# Tuning a nanobody against an Imm59 immunity protein

The target was an Imm59 family immunity protein from Lactobacillaceae, or possibly one domain of it.

Target sequence: MDEKSAKKIITNENLDVNWFNAHELRPYEMVISKVDGRYAVFGTDERAGVWGLITKFDDEEKALDDLIKKARIKI

Starting nanobody, numbered sequentially along the chain: QVQLVESGGGLVQAGGSLRLSCAASGSIFSISSMGWYRQAPGKERELVAAISMRSPSTYYADSVKGRFTISRDNAKNTVYLQMNSLKPEDTAVYYCAAVDRIRLENYWGQGTQVTVSS

Modelled complex:
Amino acid sequence: MDEKSAKKIITNENLDVNWFNAHELRPYEMVISKVDGRYAVFGTDERAGVWGLITKFDDEEKALDDLIKKARIKI
Amino acid sequence: QVQLVESGGGLVQAGGSLRLSCAASGSIFSISSMGWYRQAPGKERELVAAISMRSPSTYYADSVKGRFTISRDNAKNTVYLQMNSLKPEDTAVYYCAAVDRIRLENYWGQGTQVTVSS
Repeated sequence: MDEKSAKKIITNENLDVNWFNAHELRPYEMVISKVDGRYAVFGTDERAGVWGLITKFDDEEKALDDLIKKARIKI
Repeated sequence: QVQLVESGGGLVQAGGSLRLSCAASGSIFSISSMGWYRQAPGKERELVAAISMRSPSTYYADSVKGRFTISRDNAKNTVYLQMNSLKPEDTAVYYCAAVDRIRLENYWGQGTQVTVSS
């Protein structure tokens, strides 16, 4: 999905997403970040630490698909 | 560099138990979490259980809740997966993974086969 679609879903479903480092890490959120030319998707724990597998993508739309999937199930 | 060494896989009858171990060594200071993934033939790799190395947080897939328990031994930098009440559907290669919070990288073990016969 493209950025416009992902932002709409995040807003309409009240998903806890940190959009491209819009703020510092917070507890229990899904993060999308651009790292070394790639898109990284990962979650945070109760101490706002990086938690769970980090998934990296070259394609932003695939990264956004993964972000939304994971944010819905709160991994 | 992080090396993950898995052990404890094998063949077991349905209803039985296995305990998997994953020992981490090398540059482990930046490891924030470890977990177990599994992959059955023709299926995607799925998260089974995860544990934070920095907090009390754990996670379990719905399919294993109440049957599997993840734990850690901080002195040995080792995580365990206690698998009880095993079912044929649990048959898969089980992979240990570790997450590096500084490099934003994952490390994988080679995998250990778990086979549950009916």

Every structure and binding outcome here was computed, and nothing was measured.

## 1. Ser33→Asn/Pro56→Thr

From what the model said, Ser33→Asn/Pro56→Thr likely enhanced binding. The starting nanobody could not be placed reliably on the target, but this candidate could. In CDR1, Asn33 hydrogen-bonded to the backbone of the target's Val50 and rested against its Trp51, plausibly because an amide reaches farther than serine's hydroxyl. Thr56 in CDR2 made no lasting contact, though removing proline may have freed the loop. The pair became the incumbent.

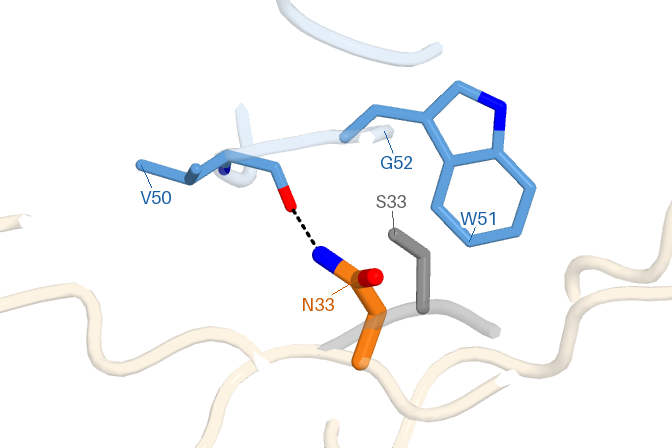
Ser33→Asn beside the target's Val50, Trp51 and Gly52, with the old side chain gray, the new one orange and target residues blue. These views use one predicted model apiece and draw its polar contacts as dashes; the description keeps to bonds found in a majority of the models.

## 2. Ser57→Arg/Leu104→His

For the Ser57→Arg/Leu104→His variant, we'd expect weaker binding than the incumbent's. The model no longer settled on a binding mode. Ser57 had hydrogen-bonded to the target's Glu46 beside Trp51, while Leu104 in CDR3 had lain against the target's Val35, Phe42 and Ile54. Arginine may have been too long for the first site, or histidine a poor match for the second. Neither was kept.

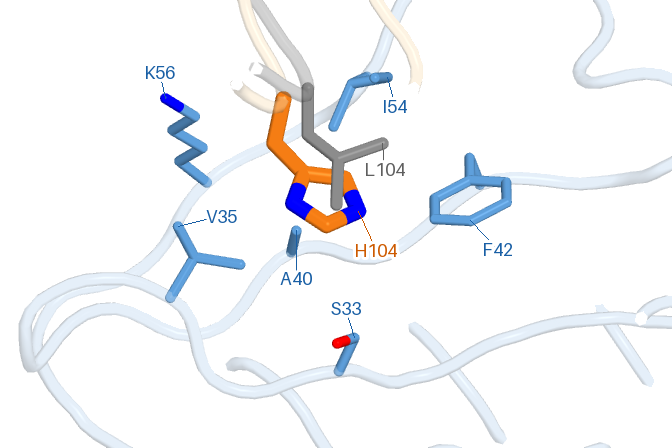
Leu104→His near the target's Val35, Phe42, Ile54 and Lys56.

## 3. Ser57→Ala/Arg101→Asp

Ser57→Ala/Arg101→Asp was predicted to improve binding. Ala57 kept its contact with the target's Trp51 and gave up the hydrogen bond to Glu46, but the binder's Thr56 now bonded to that glutamate. Asn33 added a bond to the backbone of the target's Gly52. Asp101 in CDR3 touched the target's Val50 just as arginine had, so the contacts did not reveal what the charge reversal contributed. Both mutations were carried forward.

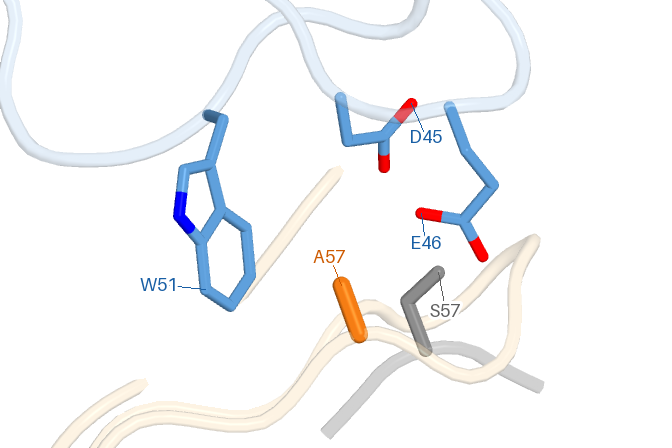
Ser57→Ala with the target's Asp45, Glu46 and Trp51.

## 4. Ala50→Trp/Thr58→Met

With Ala50→Trp/Thr58→Met on the binder, predicted affinity fell far below the incumbent's. Ala50 in CDR2 had touched only the target's Trp51, whereas tryptophan spread over Gly52 and Leu53 too. Position 58 merely grazed Trp51 either way. Despite some new contacts elsewhere, the binder's Ser32 lost its hold on the target's Val50, and Asn33 came off Trp51. The large ring may have displaced CDR1, and the pair was dropped.

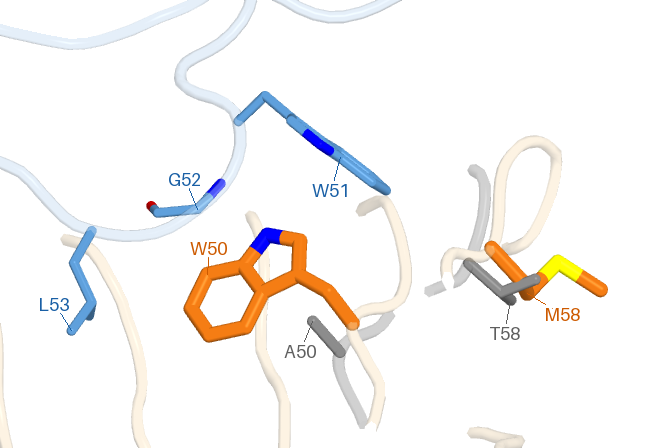
Ala50→Trp/Thr58→Met facing the target's Trp51, Gly52 and Leu53.

## 5. Ser55→Glu/Asp100→Tyr

The model suggested that Ser55→Glu/Asp100→Tyr sharply diminished binding. No dependable complex emerged. Ser55 in CDR2 had hydrogen-bonded to the target's Asp45 and Glu46, so glutamate would have brought a negative charge up to an already acidic spot. Repulsion was a reasonable explanation, although Asp100 had only brushed the target's Ile54 and a bulky tyrosine there could also have interfered. The incumbent stayed.

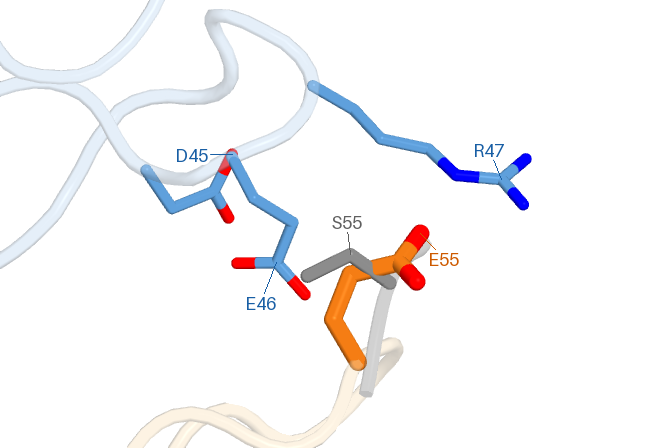
Ser55→Glu by the target's Asp45, Glu46 and Arg47.

## 6. Ser32→Gly/Asn106→Asp

We'd expect the Ser32→Gly/Asn106→Asp variant to bind much more weakly than the incumbent. Its placement on the target was uncertain. Ser32 had hydrogen-bonded to the backbone of the target's Val50. Asn106 in CDR3 had nestled against the target's Leu53 and Ile54 and bonded to the Ile54 backbone. Aspartate has nearly the same shape, but it lacks the amide's hydrogen-bond donor and puts a charge beside greasy side chains, which may have been costly. The candidate was discarded.

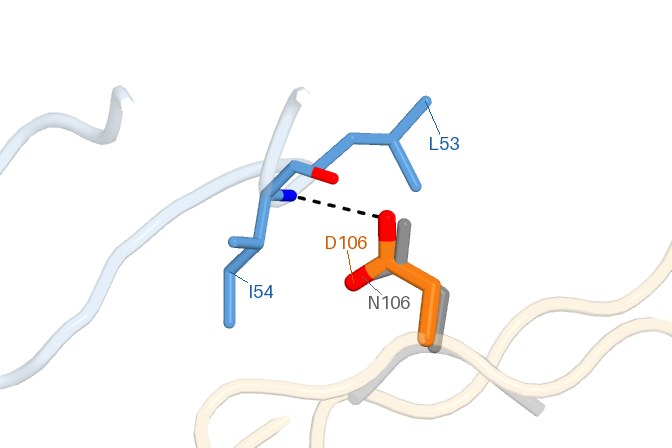
Asn106→Asp next to the target's Leu53 and Ile54.

## 7. Ala57→Thr/Leu104→Gly

Ala57→Thr/Leu104→Gly improved predicted binding. Thr57 restored a hydrogen bond to the target's Glu46 and touched both Asp45 and Trp51, a good use of a residue with a hydroxyl and a methyl group. Gly104 surrendered leucine's contacts with the target's Phe42 and Ile54 but kept the backbone bond to Lys56.

Elsewhere, the binder's framework residue Leu47 reached the target's Ile75, and the backbone of Arg54 bonded to the target's Arg47. Thr56 lost a backbone bond to the target's Glu46, and Glu105 lost a salt bridge to the target's Lys56. This candidate became the incumbent.

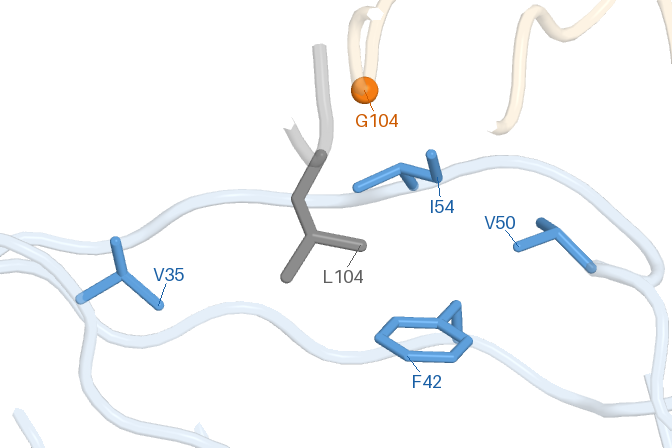
Leu104→Gly with the target's Val35, Phe42, Val50 and Ile54.

## 8. Ile28→Thr/Gly104→Leu

With Ile28→Thr/Gly104→Leu, modelled affinity decreased relative to the incumbent. Position 28 in CDR1 stayed clear of the target in both forms. The restored leucine touched the target's Val35 and Ile54, but the binder's Ser32, Arg54 and Ser55 lost contacts with the target's Val50, Arg47 and Glu46, respectively. Filling that hydrophobic patch may have pulled the other loops out of position, though an indirect effect of Thr28 could not be excluded. Ile28 and Gly104 remained.

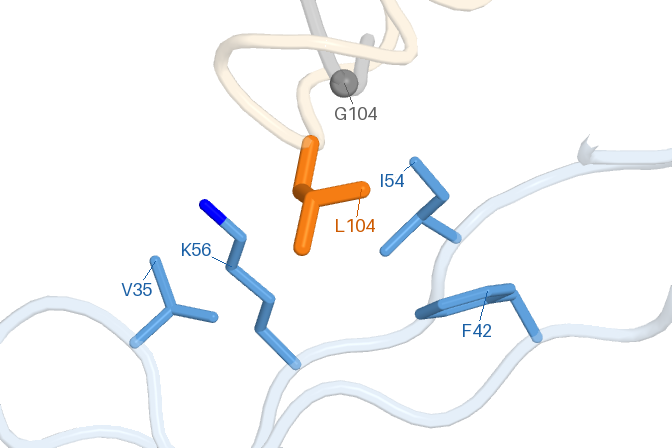
Gly104→Leu among the target's Val35, Phe42, Ile54 and Lys56.

## 9. Ser32→Gly/Thr57→Ser

According to the model, Ser32→Gly/Thr57→Ser likely had little effect on binding. Gly32 let go of the target's Val50. Ser57 lost threonine's contact with the target's Asp45 but still bonded to Glu46 and touched Trp51, while the binder's Glu105 regained its salt bridge to the target's Lys56. The incumbent was retained. Since glycine was tolerated here, Asn106→Asp became the likelier culprit in candidate 6.

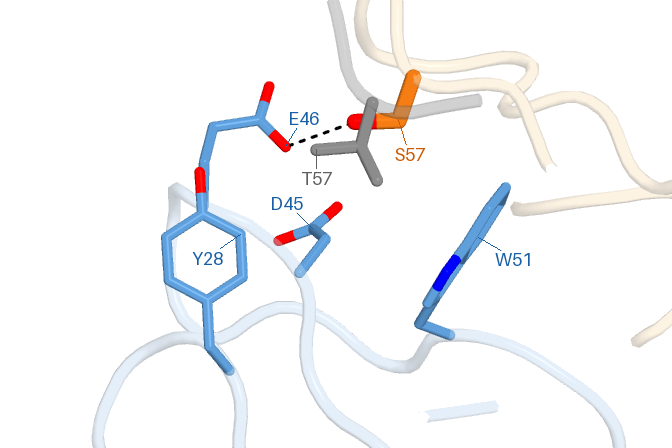
Thr57→Ser near the target's Tyr28, Asp45, Glu46 and Trp51.

## 10. Arg54→Tyr/Thr58→Ile

For Arg54→Tyr/Thr58→Ile, we'd expect binding on par with the incumbent's. Tyr54 in CDR2 traded a backbone hydrogen bond to the target's Arg47 for packing against it, and Ile58 remained at the fringe of the target's Trp51. The binder's Ser52 gained contacts with the target's Asp45 and Glu46, but Ser32 slipped off the target's Val50 side chain and Ser55 off Glu46. Gains and losses apparently cancelled, and neither mutation was adopted.

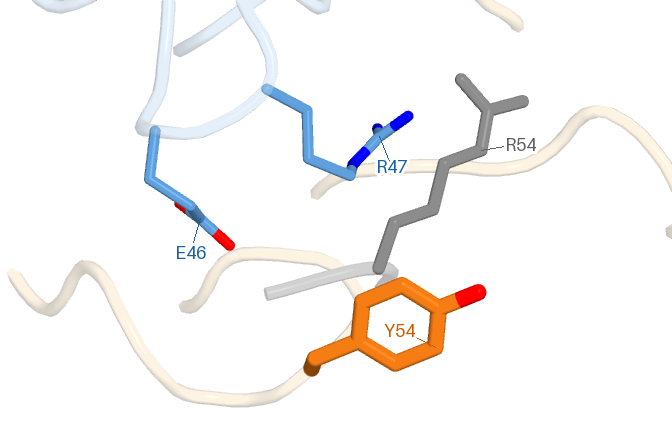
Arg54→Tyr alongside the target's Glu46 and Arg47.

## 11. Tyr59→Val/Asn106→Ile

Tyr59→Val/Asn106→Ile was predicted to weaken binding greatly. The model could not position the nanobody with any certainty. Tyr59 in CDR2 had leaned on the target's Ile75, which valine may have been too short to reach. Isoleucine at 106 might suit the target's Leu53 and Ile54 in character, but its side chain cannot make asparagine's hydrogen bond to the backbone. Either loss could have mattered, and both mutations were dropped.

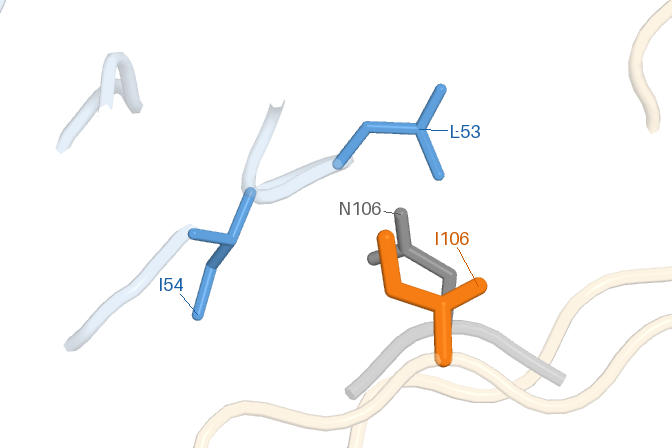
Asn106→Ile beside the target's Leu53 and Ile54.

## 12. Ser55→Tyr/Asn106→Ser

With Ser55→Tyr/Asn106→Ser on the binder, computed affinity dropped below the incumbent's. Tyr55 touched the target's Arg47 but no longer Glu46. Ser106 preserved the bond to the target's Ile54 backbone while losing the packing against Leu53 and Ile54, and CDR1 loosened from the target's Val50 and Gly52. The incumbent stayed. Unlike the aspartate and isoleucine candidates, this one still had a defined binding mode, hinting that a hydrogen-bond donor at 106 helped anchor CDR3.

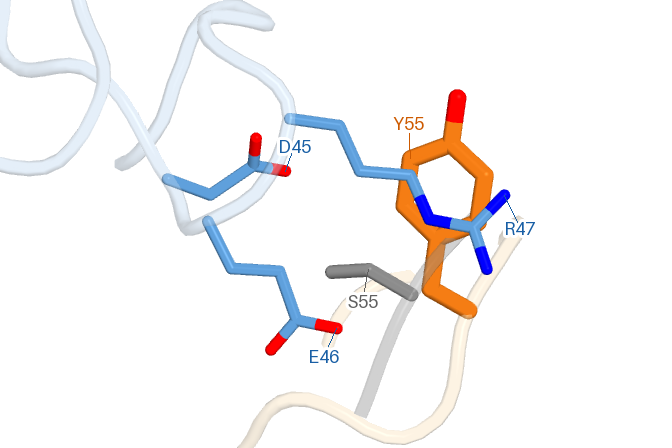
Ser55→Tyr with the target's Asp45, Glu46 and Arg47.

## 13. Ser32→Gly/Arg54→Tyr

From what the model said, Ser32→Gly/Arg54→Tyr likely enhanced binding. Gly32 left the target's Val50 and only skimmed Arg47. Tyr54 lay against that arginine, replacing a like charge with an aromatic ring, and the binder's Met53 joined it. Ser52 again engaged the target's Asp45 and Glu46, while Ser55 and Asp101 lost packing against the target's Glu46 and Val50, respectively.

Each mutation had already appeared in a candidate that merely tied. Perhaps releasing CDR1 let CDR2 settle better, although those earlier partners could also have masked a benefit. Both joined the incumbent.

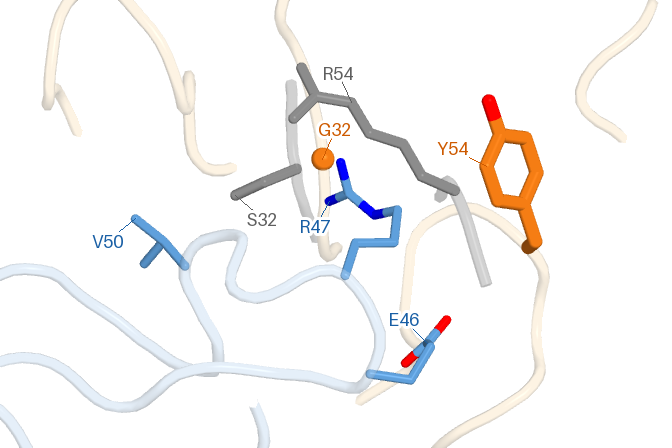
Ser32→Gly/Arg54→Tyr around the target's Glu46, Arg47 and Val50.

## 14. Asn33→His/Ser52→Phe

For the Asn33→His/Ser52→Phe variant, we'd expect far weaker binding than the incumbent's. No convincing complex was predicted. Asn33 had bonded to the backbone of the target's Val50 and Gly52, and Ser52 had fitted against the target's Asp45 and Trp51 while bonding to Glu46. Rings at these close-fitting sites probably caused crowding, and phenylalanine also removed a hydroxyl. Neither was kept.

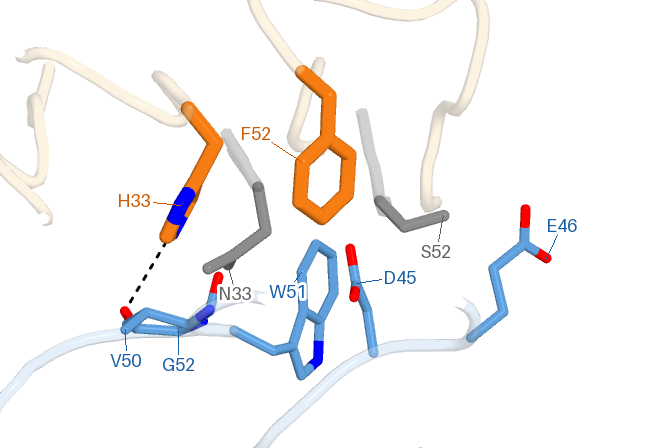
Asn33→His/Ser52→Phe near the target's Asp45, Glu46, Val50, Trp51 and Gly52.

## 15. Thr56→Asn/Asp101→Ser

Thr56→Asn/Asp101→Ser weakened binding in the prediction. In the incumbent, Thr56 had hydrogen-bonded to the target's Glu46, and Asp101 had made a salt bridge to the target's Arg47 and a bond to the Val50 backbone. Asn56 made no lasting contact, and the uncharged Ser101 simply touched Val50. The binder's Ser55 picked up a bond to the target's Glu46, but Ser52 lost its own. The thinner polar network plausibly explained the decline, and the incumbent stayed.

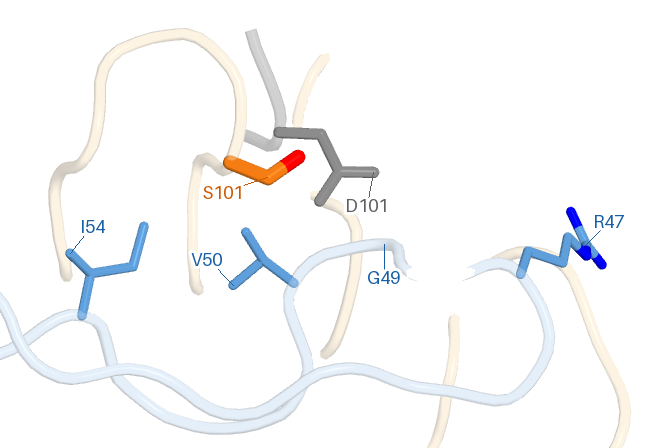
Asp101→Ser with the target's Arg47, Gly49, Val50 and Ile54.

## 16. Thr56→Pro/Asn106→Arg

With Thr56→Pro/Asn106→Arg, predicted affinity decreased steeply relative to the incumbent. The binding mode became unreliable. Proline, the starting residue at 56, had no donor to offer the target's Glu46 and would have stiffened CDR2. Arginine at 106 could donate hydrogen bonds, but was probably too long and charged for the site by the target's Leu53 and Ile54. The pair was discarded.

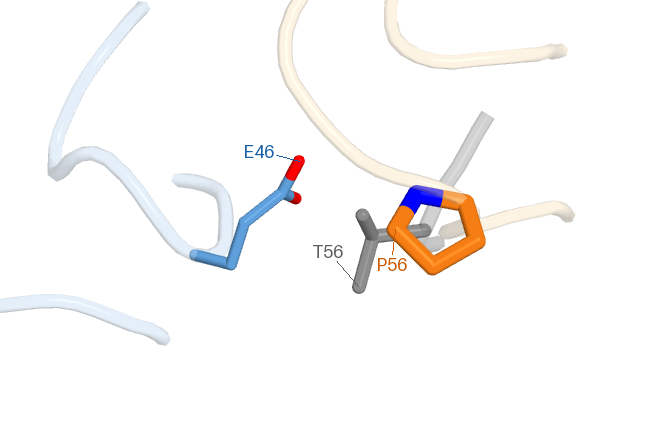
Thr56→Pro by the target's Glu46, with the variant laid onto the earlier design's pose.

## 17. Ser52→Glu/Tyr54→Phe

The model indicated that Ser52→Glu/Tyr54→Phe likely diminished binding by a wide margin. It found no trustworthy placement. Glutamate replaced a small hydrogen-bond donor with a longer, negative side chain right beside the target's Asp45 and Glu46. Phenylalanine kept the ring that had lain against the target's Arg47, so Glu52 was the more natural suspect, though it was not tested alone. The incumbent stood.

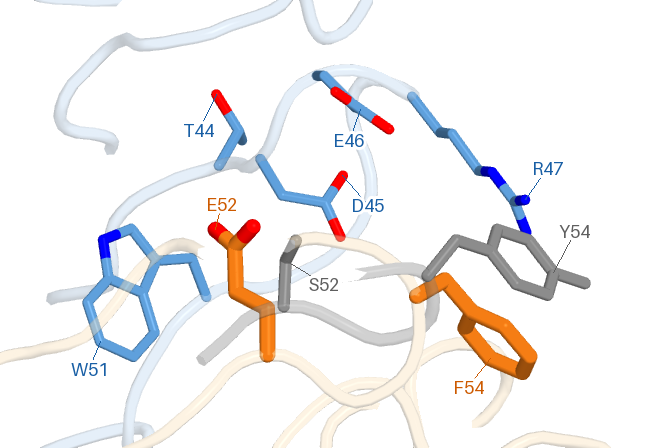
Ser52→Glu/Tyr54→Phe beside the target's Asp45, Glu46, Arg47 and Trp51.

## What this target wants from a binder

Candidate 13 was the best overall, with a confidently modelled interface and far better predicted binding than the start. It carried Ser32→Gly/Ser33→Asn/Arg54→Tyr/Pro56→Thr/Ser57→Thr/Arg101→Asp/Leu104→Gly.

Final sequence: QVQLVESGGGLVQAGGSLRLSCAASGSIFSIGNMGWYRQAPGKERELVAAISMYSTTTYYADSVKGRFTISRDNAKNTVYLQMNSLKPEDTAVYYCAAVDDIRGENYWGQGTQVTVSS

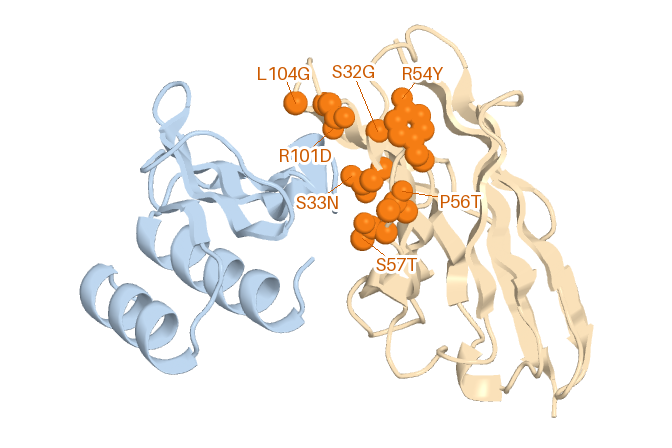
The final complex, with the target pale blue, the binder pale orange and side chains that differ from the start as orange spheres.

Around the target's Asp45 and Glu46, the predictions favored small hydroxyl side chains: the binder's Ser52, Thr56 and Thr57 all bonded to Glu46. The neighboring Arg47 suited different partners, with the binder's Met53 and Tyr54 lying against it and Asp101 supplying the opposite charge.

Along the target's stretch from Val50 to Ile54, they favored compact, neutral residues able to bond to exposed backbone, namely the binder's Asn33 and Asn106. Hydrophobic contacts surrounded these bonds. The binder's Ala50 met the target's Trp51, Val99 covered the target's Val50, Leu53 and Ile54, and framework residues Tyr37 and Trp108 flanked Leu53. The binder's Leu47 and Tyr59 rested on the target's Ile75.

Because mutations came in pairs, the cautions are inferences. The predictions argued against glutamate or large rings at binder positions 52 and 55, bulk at 33, 50 and 57, proline at 56, and replacing Asn106. They also leaned toward glycine over leucine at 104, where extra hydrophobic contact came with a poorer fit elsewhere.